# An antibody against an RlpA family protein

The surface this antibody covers is mostly loops, bordered by short stretches of strand and a little helix. It mixes arginines with aromatic and aliphatic side chains, and belongs to a septal ring lytic transglycosylase of the RlpA family from Acetobacteraceae.

Target sequence: MPEADARSASSEAMREAGPSQVGVASYYARHFNGRRMANGRPFDPASDTVAHRTLPFGTVVRVTNLSNGISVVGRVQDRGPWTRGRILDVSPRIARDLDMMRSGLARVEVVPVVEVAEARD

Starting antibody Fv: VH: QVQLVQSGAEVKKPGSSVKVSCKASGDSFGNHEISWVRQAPGQGLEWMGGIIPLLDDTNYAPKFQDTVTITADKSTNTVYMEMRSLRSEDTAVYYCASAPVGRGASNGLDPWGQGTLVTVSS VL: QSALTQPASVSGSPGQSITISCTGTSSDFGGLYFVSWYQQHPGKAPKLMIFDFSKRASGVSNRFSGSKSGNTASLTISGLQVEDEADYYCSSLNYITDTEVFGGGTKLTVL

Modelled complex:
């Protein structure tokens, strides 16, 4: 079964679909597991979920950890963070894939992306 | 509990610079942001800027962006605020204060340092 | 000057309740983000009382409560005591600049 959409921008044809943002990301604590997100669905820590202040729910974003250059694709399904200095919260799965679990925070670039139809190779 | 301990009072001449320190006692800053807030005599609180020491990530109020530099030394658990080109109106008590940075974290500043009086006079 | 407007002073007698308001003043600050309230006695650092509109900080008496209605946050102090006499500040996030702003402060006098 293919691991769609949530894992790596480098393994799929994606193009940038809006301006990038740079700022600090953190990840969801364990007590959020199963709690209702702003889109009405329960939070799954193994999902590709990110929280963002303004991007429409369902928006796919490429998140790049600027300290190590690792990129991971996420999907906006929640709102926030509403604290100073932070622009994004990511699921623990995304945090692990970005190699940010030890610190709990990362300076990231966030850019909306869309899948490009596989019309060419 | 983390306590924030600031450097002592300073008397400065106009045009000079000051560098105030804020040291975490008992524990590291962790995933906290350290903010600087000043209060001129008889006046209200004014947020100047902050730093997340773990990431060396700074943010400034527009009024202070050209004259204030906030830095951190993680090896000593100390944050510094340097203000350049001092004027008499910069006479104030300068506080550092902490807030956690994480999803679900409290958004209030707690704890606060004891404050550092900086007096700018000729 | 401040994007958050507070009354300059309020007063009450011991045992009474009082409320201090904090109102956003600009469309650029069109909603309040996570208002906090601080108490400051003369010569002392501010003390966090309420965060995230209505949550009490650790060790703060349940006589202190916070609420929000529309573009106004409120701090209510019930059962006023002489030691409640202090300056009170609200703060919020400016969501455009991602910076913090304080209200101008309210002097509470307990008569």
């Amino acid at each position: 079964m293919p691991e769609a959409d949530a894992r790596s921008a480098s393994s799929e044809a994606m193009r940038e679909a809006g301006p990038s943002q740079v700022g600090v990301a953190s990840y969801y604590a364990r007590h959020f597991n199963g709690r209702r997100m702003a889109n009405g669905r329960p939070f799954d820590p193994a999902s590709d979920t990110v929280a963002h202040r303004t991007l429409p729910f369902g928006t796919v974003v490429r998140v790049t950890n600027l300290s190590n250059g690792i990129s991971v694709v996420g999907r906006v399904q929640d709102r926030g963070p509403w604290t100073r200095g932070r622009i994004l919260d990511v699921s623990p799965r995304i945090a692990r894939d970005l190699d940010m679990m030890r610190s709990g925070l990362a300076r990231v670039e966030v850019v909306p992306v869309v899948e490009v139809a596989e019309a060419r190779d | 509990q983390v306590q924030l301990v600031q450097s002592g009072a300073e008397v400065k001449k106009p045009g000079s610079s000051v560098k105030v320190s804020c040291k975490a006692s008992g524990d590291s800053f962790g995933n906290h942001e350290i903010s600087w807030v000043r209060q001129a005599p008889g006046q209200g609180l004014e947020w100047m800027g902050g730093i997340i020491p773990l990431l060396d990530d700074t943010n400034y109020a527009p009024k202070f962006q050209d004259t204030v530099t906030i830095t951190a030394d993680k090896s000593t658990n100390t944050v510094y605020m340097e203000m350049r080109s001092l004027r008499s109106e910069d006479t104030a008590v300068y506080y550092c204060a902490s807030a956690p940075v994480g999803r679900g974290a409290s958004n209030g500043l707690d704890p606060w340092g004891q404050g550092t009086l900086v007096t700018v006079s000729s | 000057q401040s994007a958050l407007t507070q009354p300059a002073s309020v007063s009450g007698s011991p045992g009474q309740s009082i409320t201090i308001s904090c109102t956003g003043t600009s469309s650029d600050f069109g909603g309040l983000y996570f208002v906090s309230w601080y108490q400051q006695h003369p010569g002392k650092a501010p003390k966090l009382m309420i965060f995230d509109f209505s949550k009490r900080a650790s060790g703060v008496s349940n006589r202190f409560s916070g609420s929000k209605s529309g573009n106004t946050a409120s701090l209510t102090i019930s059962g006023l005591q002489v030691e409640d006499e202090a300056d009170y500040y609200c703060s919020s996030l400016n969501y455009i600049t991602d910076t913090e702003v304080f209200g101008g402060g309210t002097k509470l006098t307990v008569l």

Nothing here is measured: the structures are computed, and every effect on binding is a model's presumably reasonable guess.

Numbering is sequential along each chain. Antibody residues carry VH or VL, and unmarked residues are the target's. Each variant is made from, and compared with, the best design so far, called the reference.

## 1. VH 35 and 105, VL 34 and 93

VH Ser35 grazes Arg84 and VH Ala105 grazes Thr83, while VL Phe34 rests on Trp82 and VL Leu93 on Thr83 and Arg84. What happens with glycine, proline, aspartate and glutamine in their respective places?

The variant is predicted to bind more weakly, and no reliable complex emerges. Losing nonpolar cover over this target loop may contribute.

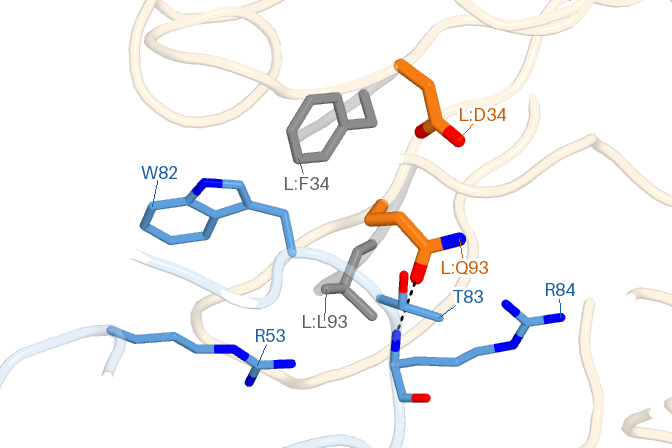
Glutamine for VL Leu93 and aspartate for VL Phe34 near Trp82, Thr83 and Arg84, with old side chains gray, new ones orange and target residues blue. Only one of the repeated predictions is pictured each time, with dashes for its possible hydrogen bonds; the description keeps to bonds found in a majority of the models.

## 2. VH 35 and 102

VH Gly102, in CDR-H3, hydrogen-bonds to Arg86 through its backbone. What about proline here, with arginine in place of VH Ser35 at the edge of Arg84?

The calculation disfavors the pair and cannot place the antibody confidently. Proline restricts the backbone and the arginine could repel Arg84, so either might be responsible.

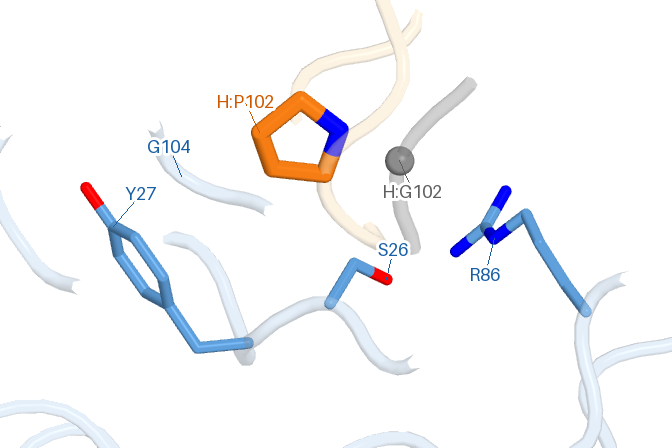
Proline for VH Gly102, with Ser26, Tyr27, Arg86 and Gly104.

## 3. VH 35 and VL 98

VL Asp98, in CDR-L3, forms a salt bridge with Arg53, lies against Arg84 and hydrogen-bonds to the Gly85 backbone. How does tyrosine fare there, alongside glutamine in place of VH Ser35?

Predicted binding weakens, and the pose is uncertain. Both side chains grow, so crowding near Arg84 is possible.

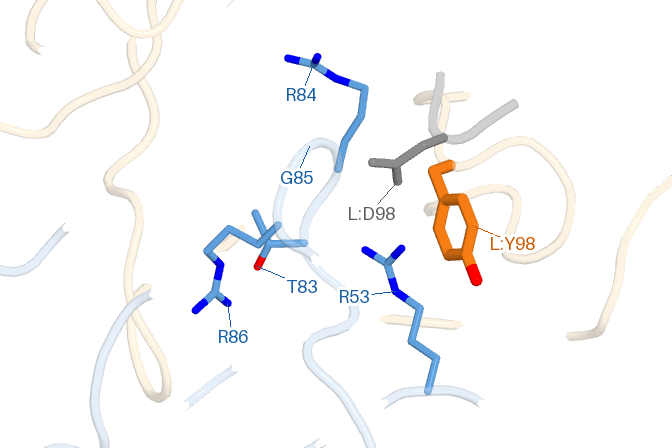
Tyrosine for VL Asp98, with Arg53, Arg84 and Gly85.

## 4. VH 35 and 102, VL 98 and 100

VL Glu100 pairs with Arg84, as VL Asp98 does with Arg53. What if they become isoleucine and leucine respectively, with tryptophan in place of VH Ser35 and tyrosine in place of Arg86's partner, VH Gly102?

This combination is disfavored, with no dependable pose. It removes acidic partners and adds bulk at once, leaving the cause open.

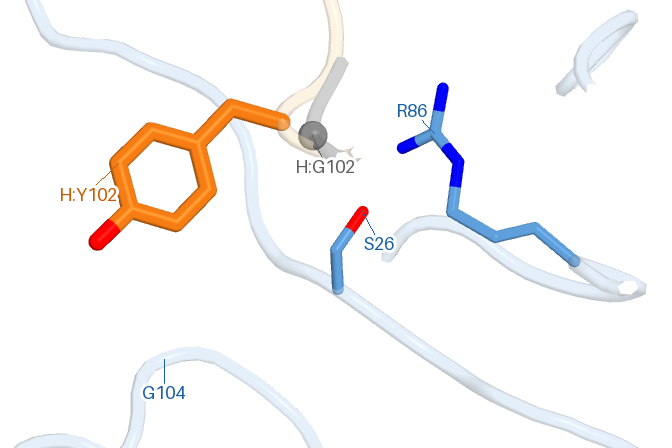
Tyrosine for VH Gly102, with Ser26, Arg86 and Gly104.

## 5. VH 102

VH Gly102 offers Arg86 only its backbone. What does leucine in its place do?

The variant is predicted to bind much more tightly and becomes the reference. The leucine packs against Tyr27 and Gly104. VH Val101 gains a backbone hydrogen bond to Ser26, and VH Arg103 bonds backbone to backbone with Tyr27 and Ala29, although VH Leu54 leaves Leu105. The benefit may come from reseating CDR-H3 as much as from the side chain itself.

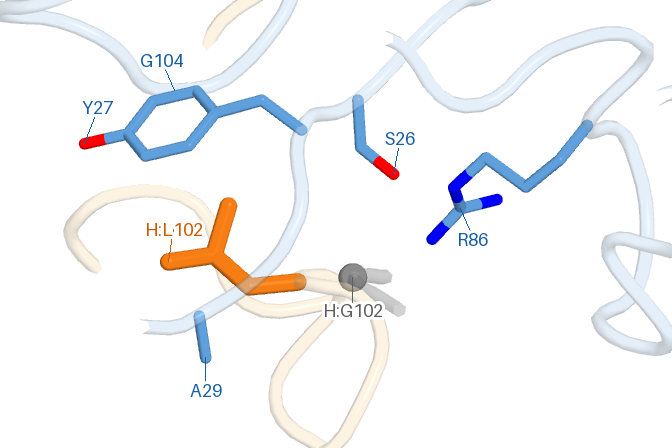
Leucine for VH Gly102, with Ser26, Tyr27, Ala29 and Gly104.

## 6. VH 57 and 109, VL 34 and 97

VH Asp57 forms a salt bridge with Arg107, VH Leu109 brushes Arg84, VL Phe34 lies on Trp82, and VL Thr97 has no lasting contact. What follows from threonine, phenylalanine, arginine and leucine, in that order?

The calculation favors the set, and all four are carried forward. VH Thr57 packs on Arg107 and VH Phe109 on Arg84. VL Arg34 stays against Trp82 and adds a hydrogen bond to Thr83, while VL Leu97 remains out of contact. Better enclosure of the target loop may outweigh the lost salt bridge, though no single replacement can be credited.

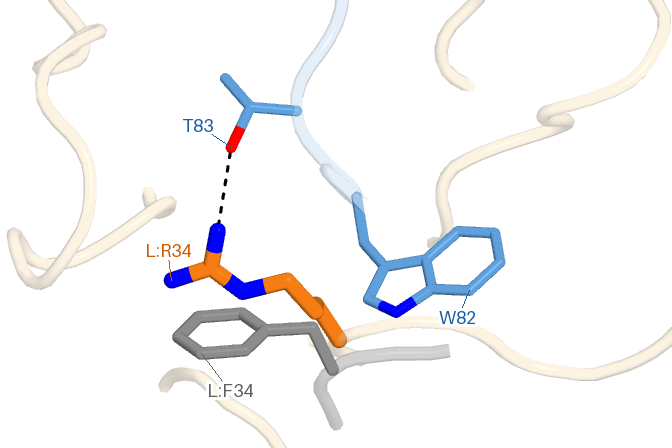
Arginine for VL Phe34, with Trp82 and Thr83.

## 7. VH 54 and VL 33

VH Leu54 now just reaches Ser103, and VL Tyr33 packs against Trp82. What about tryptophan in place of the leucine and asparagine in place of the tyrosine?

Weaker binding is predicted. VH Trp54 settles on Ser103, but VL Asn33 loses hold of Trp82. The new contact may be poor compensation for an aromatic pairing.

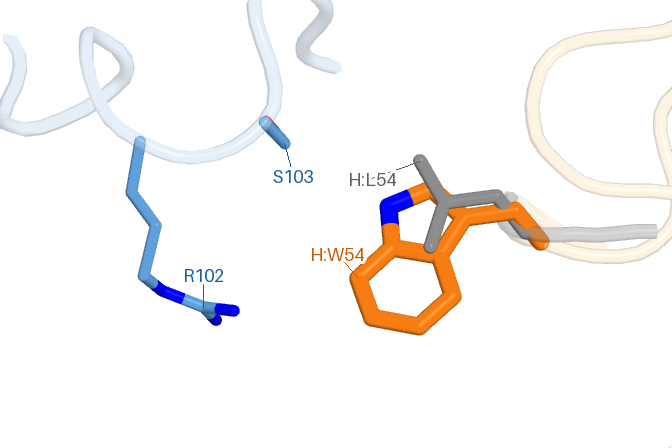
Tryptophan for VH Leu54, with Arg102 and Ser103.

## 8. VH 102 and VL 93

In the reference, VH Leu102 covers Gly104 and Leu105, and VL Leu93 touches Trp82 and Arg84. How do histidine and methionine do in their respective places?

They are strongly disfavored. VL Met93 keeps those contacts and adds Thr83, whereas VH His102 only skims Ser26 and Arg86. A polar ring may suit this spot poorly, but the two effects are not separated.

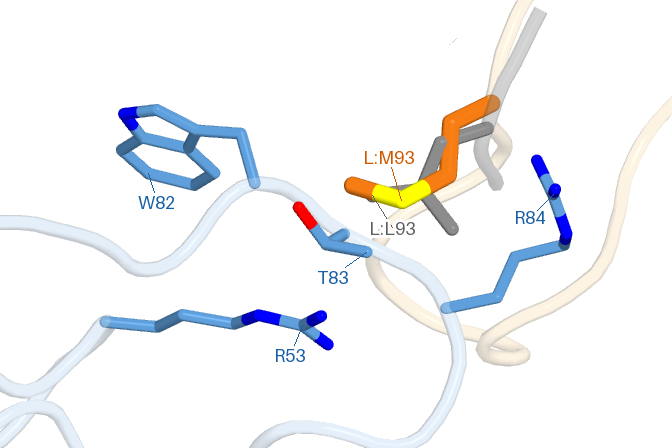
Methionine for VL Leu93, with Trp82, Thr83 and Arg84.

## 9. VH 35, 54 and 103, VL 95

VH Arg103 forms a salt bridge with Asp89 and a backbone bond to Ser26, amid Tyr27, Tyr28 and Phe32 and near the like charge of Arg86. VL Tyr95 lies on Arg53 and Trp82. What happens with tyrosine in place of both VH Arg103 and VH Ser35, threonine in place of VL Tyr95, and aspartate in place of VH Leu54?

Predicted binding falls sharply. With no trustworthy pose, the loss cannot be traced to any one replacement.

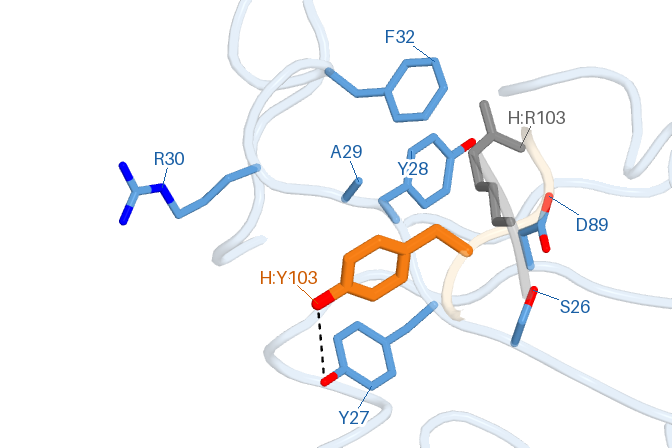
Tyrosine for VH Arg103, with Tyr27, Tyr28, Phe32 and Asp89.

## 10. VH 54 and VL 33

Consider tyrosine in place of VH Leu54, at the fringe of Ser103, and phenylalanine in place of VL Tyr33, on Trp82. How does this pair compare?

It is predicted to bind more weakly. VH Tyr54 packs on Ser103 and VL Phe33 still meets Trp82, so the contacts do not explain the loss. Both variants with a ring at VH 54 fall short, though both also change VL 33.

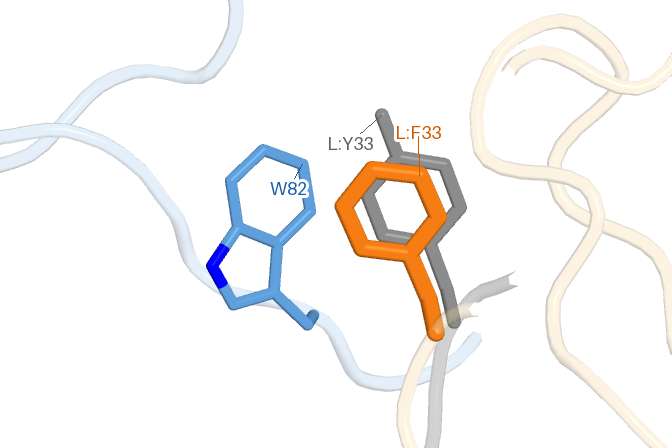
Phenylalanine for VL Tyr33, with Trp82.

## 11. VL 31 and 95

VL Gly31 has no stable contact, while VL Tyr95 packs on Arg53 and Trp82 and bonds to Arg53 through its backbone. What comes of lysine in place of the glycine and serine in place of the tyrosine?

The pair is favored and joins the reference. VL Ser95 keeps the backbone bond and the Trp82 contact, and VL Lys31 stays clear of the target. The ring appears dispensable, but the gain has no evident source in the contacts.

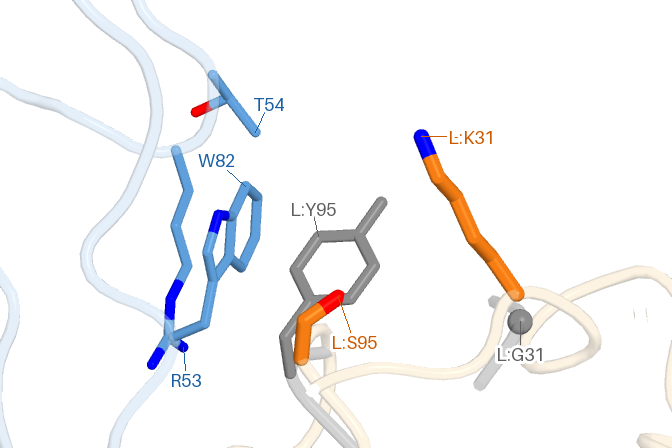
Serine for VL Tyr95 and lysine for VL Gly31, with Arg53, Thr54 and Trp82.

## 12. VH 103 and VL 98

VH Arg103 has its salt bridge with Asp89, and VL Asp98 its own with Arg53. What if tyrosine takes the place of the arginine and leucine that of the aspartate?

Tighter binding is predicted, and both are kept. VH Tyr103 retains the backbone bond to Ser26 and packs against Tyr27, Tyr28, Ala29 and Asp89. VL Leu98 lies against Arg53, Arg84, Gly85 and Ile87, bonding backbone to backbone with Gly85. Broader packing plausibly outweighs the salt bridges. Each replacement appeared earlier in a disfavored set, so its company or background evidently matters.

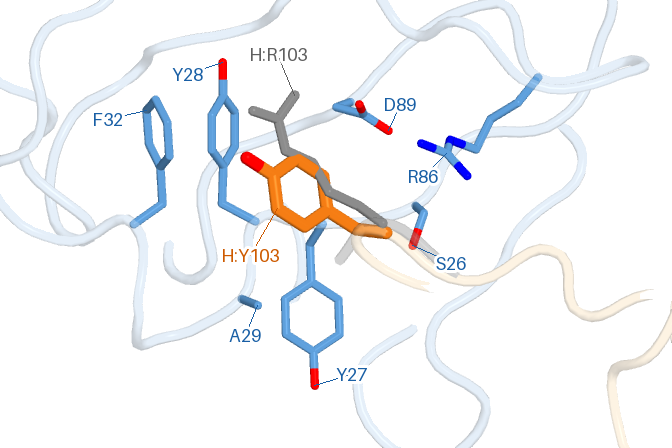
Tyrosine for VH Arg103, with Tyr27, Tyr28, Ala29 and Asp89.

## 13. VH 102

VH Leu102 touches Gly104 and Leu105, and its backbone now bonds to Arg86. What does tryptophan in its place change?

Predicted binding is about the same, so leucine stays. The tryptophan preserves the Arg86 bond and the Leu105 contact but leaves Gly104. There seems to be room for bulk here, yet no reward for it.

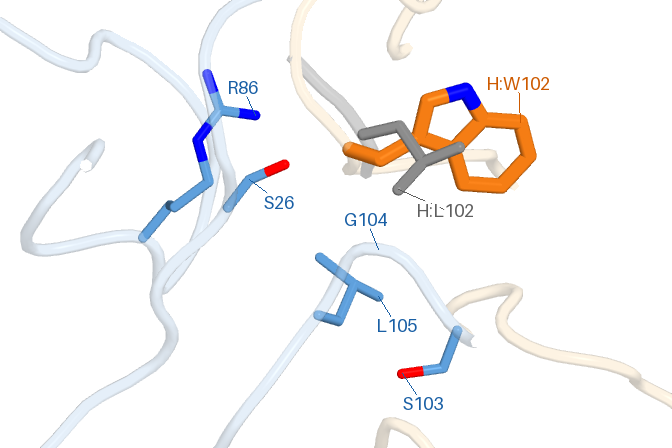
Tryptophan for VH Leu102, with Arg86, Gly104 and Leu105.

## 14. VH 103 and VL 98

VH Tyr103 spans Tyr27 to Ala29 and Asp89, while VL Leu98 reaches from Arg53 to Ile87. What about glycine and isoleucine in their respective places?

The variant is predicted to bind far more weakly. VH Gly103 retains only the Ser26 bond, VL Ile98 loses Gly85 and Ile87, and VH Leu102 loses its bond to Arg86. Both the missing ring and isoleucine's branching close to the backbone could contribute.

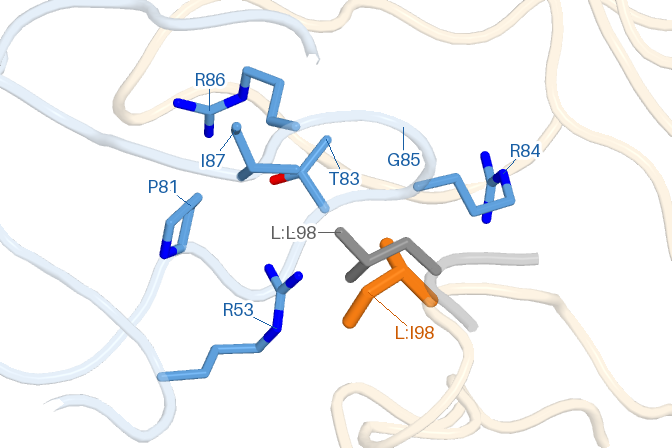
Isoleucine for VL Leu98, with Arg53, Arg84, Gly85 and Ile87.

## 15. VH 102 and VL 98

Suppose glycine returns in place of VH Leu102, which covers Gly104 and Leu105, and asparagine takes the place of VL Leu98 beside Arg53 and Gly85. How does the calculation respond?

It finds little difference, and the reference stands. VH Gly102 keeps the Arg86 bond, and VL Asn98 hydrogen-bonds to Arg53 and the backbones of Gly85 and Arg86. CDR-H3 gains bonds to Trp82 and Thr83 as VL Arg34 loses its own. Polar contacts may offset the lost packing, so neither leucine looks indispensable in this setting.

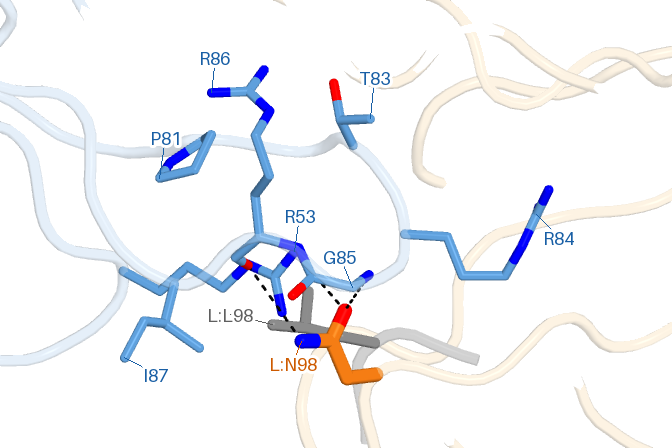
Asparagine for VL Leu98, with Arg53, Gly85 and Arg86.

## 16. VH 55

VH Leu55, in CDR-H2, sits against Val24, Leu105 and Ala106. What is the effect of glutamine in its place?

The calculation strongly disfavors it and finds no convincing pose. This patch is nonpolar, and an amide probably cannot match leucine's fit there.

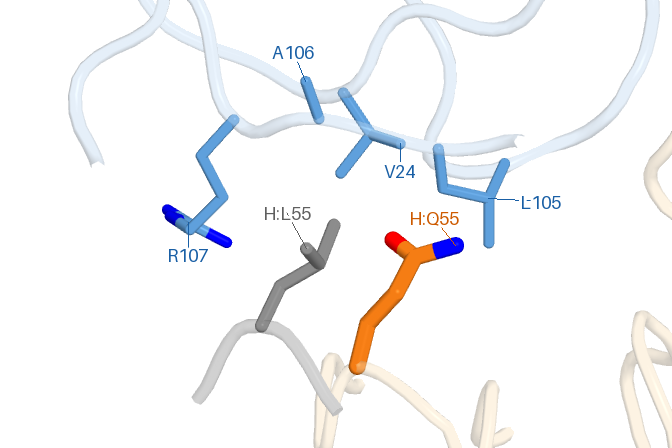
Glutamine for VH Leu55, with Val24, Leu105 and Ala106.

## 17. VH 55 and VL 100

What about isoleucine in place of VH Leu55 on that same patch, with glutamine in place of VL Glu100, which packs against Arg84 and forms a salt bridge with it?

Much weaker binding is predicted, without a reliable pose. The patch may need leucine's particular shape, Arg84 may need the charge, or both.

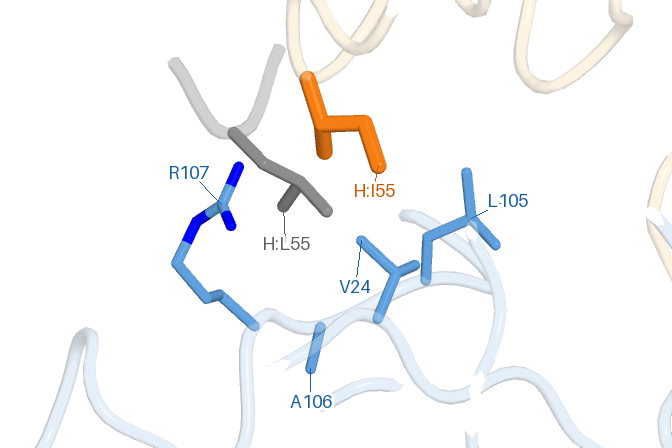
Isoleucine for VH Leu55, with Val24, Leu105 and Ala106.

## What this target wants

The best design is variant 12, which includes the replacements from variants 5, 6 and 11. It is predicted to bind much more tightly than the start, with a confidently modelled interface.

Its sequence: VH: QVQLVQSGAEVKKPGSSVKVSCKASGDSFGNHEISWVRQAPGQGLEWMGGIIPLLDTTNYAPKFQDTVTITADKSTNTVYMEMRSLRSEDTAVYYCASAPVLYGASNGFDPWGQGTLVTVSS VL: QSALTQPASVSGSPGQSITISCTGTSSDFGKLYRVSWYQQHPGKAPKLMIFDFSKRASGVSNRFSGSKSGNTASLTISGLQVEDEADYYCSSLNSILLTEVFGGGTKLTVL

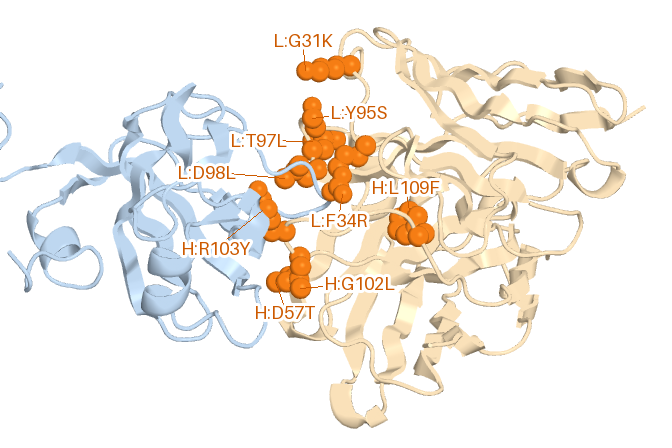
The final complex, with the target pale blue, the antibody pale orange and side chains that differ from the start as orange spheres.

The predictions favor leucine at VH 55 on the Val24, Leu105 and Ala106 patch, and a CDR-H3 whose backbone bonds to Ser26 and Arg86. At VH 103 they favor a large side chain, with tyrosine beside Tyr27 and Tyr28 in the best design. Leucine at VH 102 brings a large early gain, although tryptophan later does as well, as does glycine paired with VL Asn98.

Around the Trp82 to Ile87 loop, the favored arrangement holds Arg84 between the acids VH Glu33 and VL Glu100, with VH Phe109 packed against it. VL Tyr33, Arg34 and Leu93 cover Trp82, and VL 98 engages Gly85 through leucine or asparagine. The salt bridges to Arg53, Asp89 and Arg107 appear expendable.

The clearest thing to avoid is a polar side chain such as glutamine at VH 55. The predictions also discourage replacing VH Ser35, VH Leu54, VL Tyr33 or VL Glu100, putting proline or histidine at VH 102, and stripping VH 103 to glycine, though that evidence comes only from combined replacements.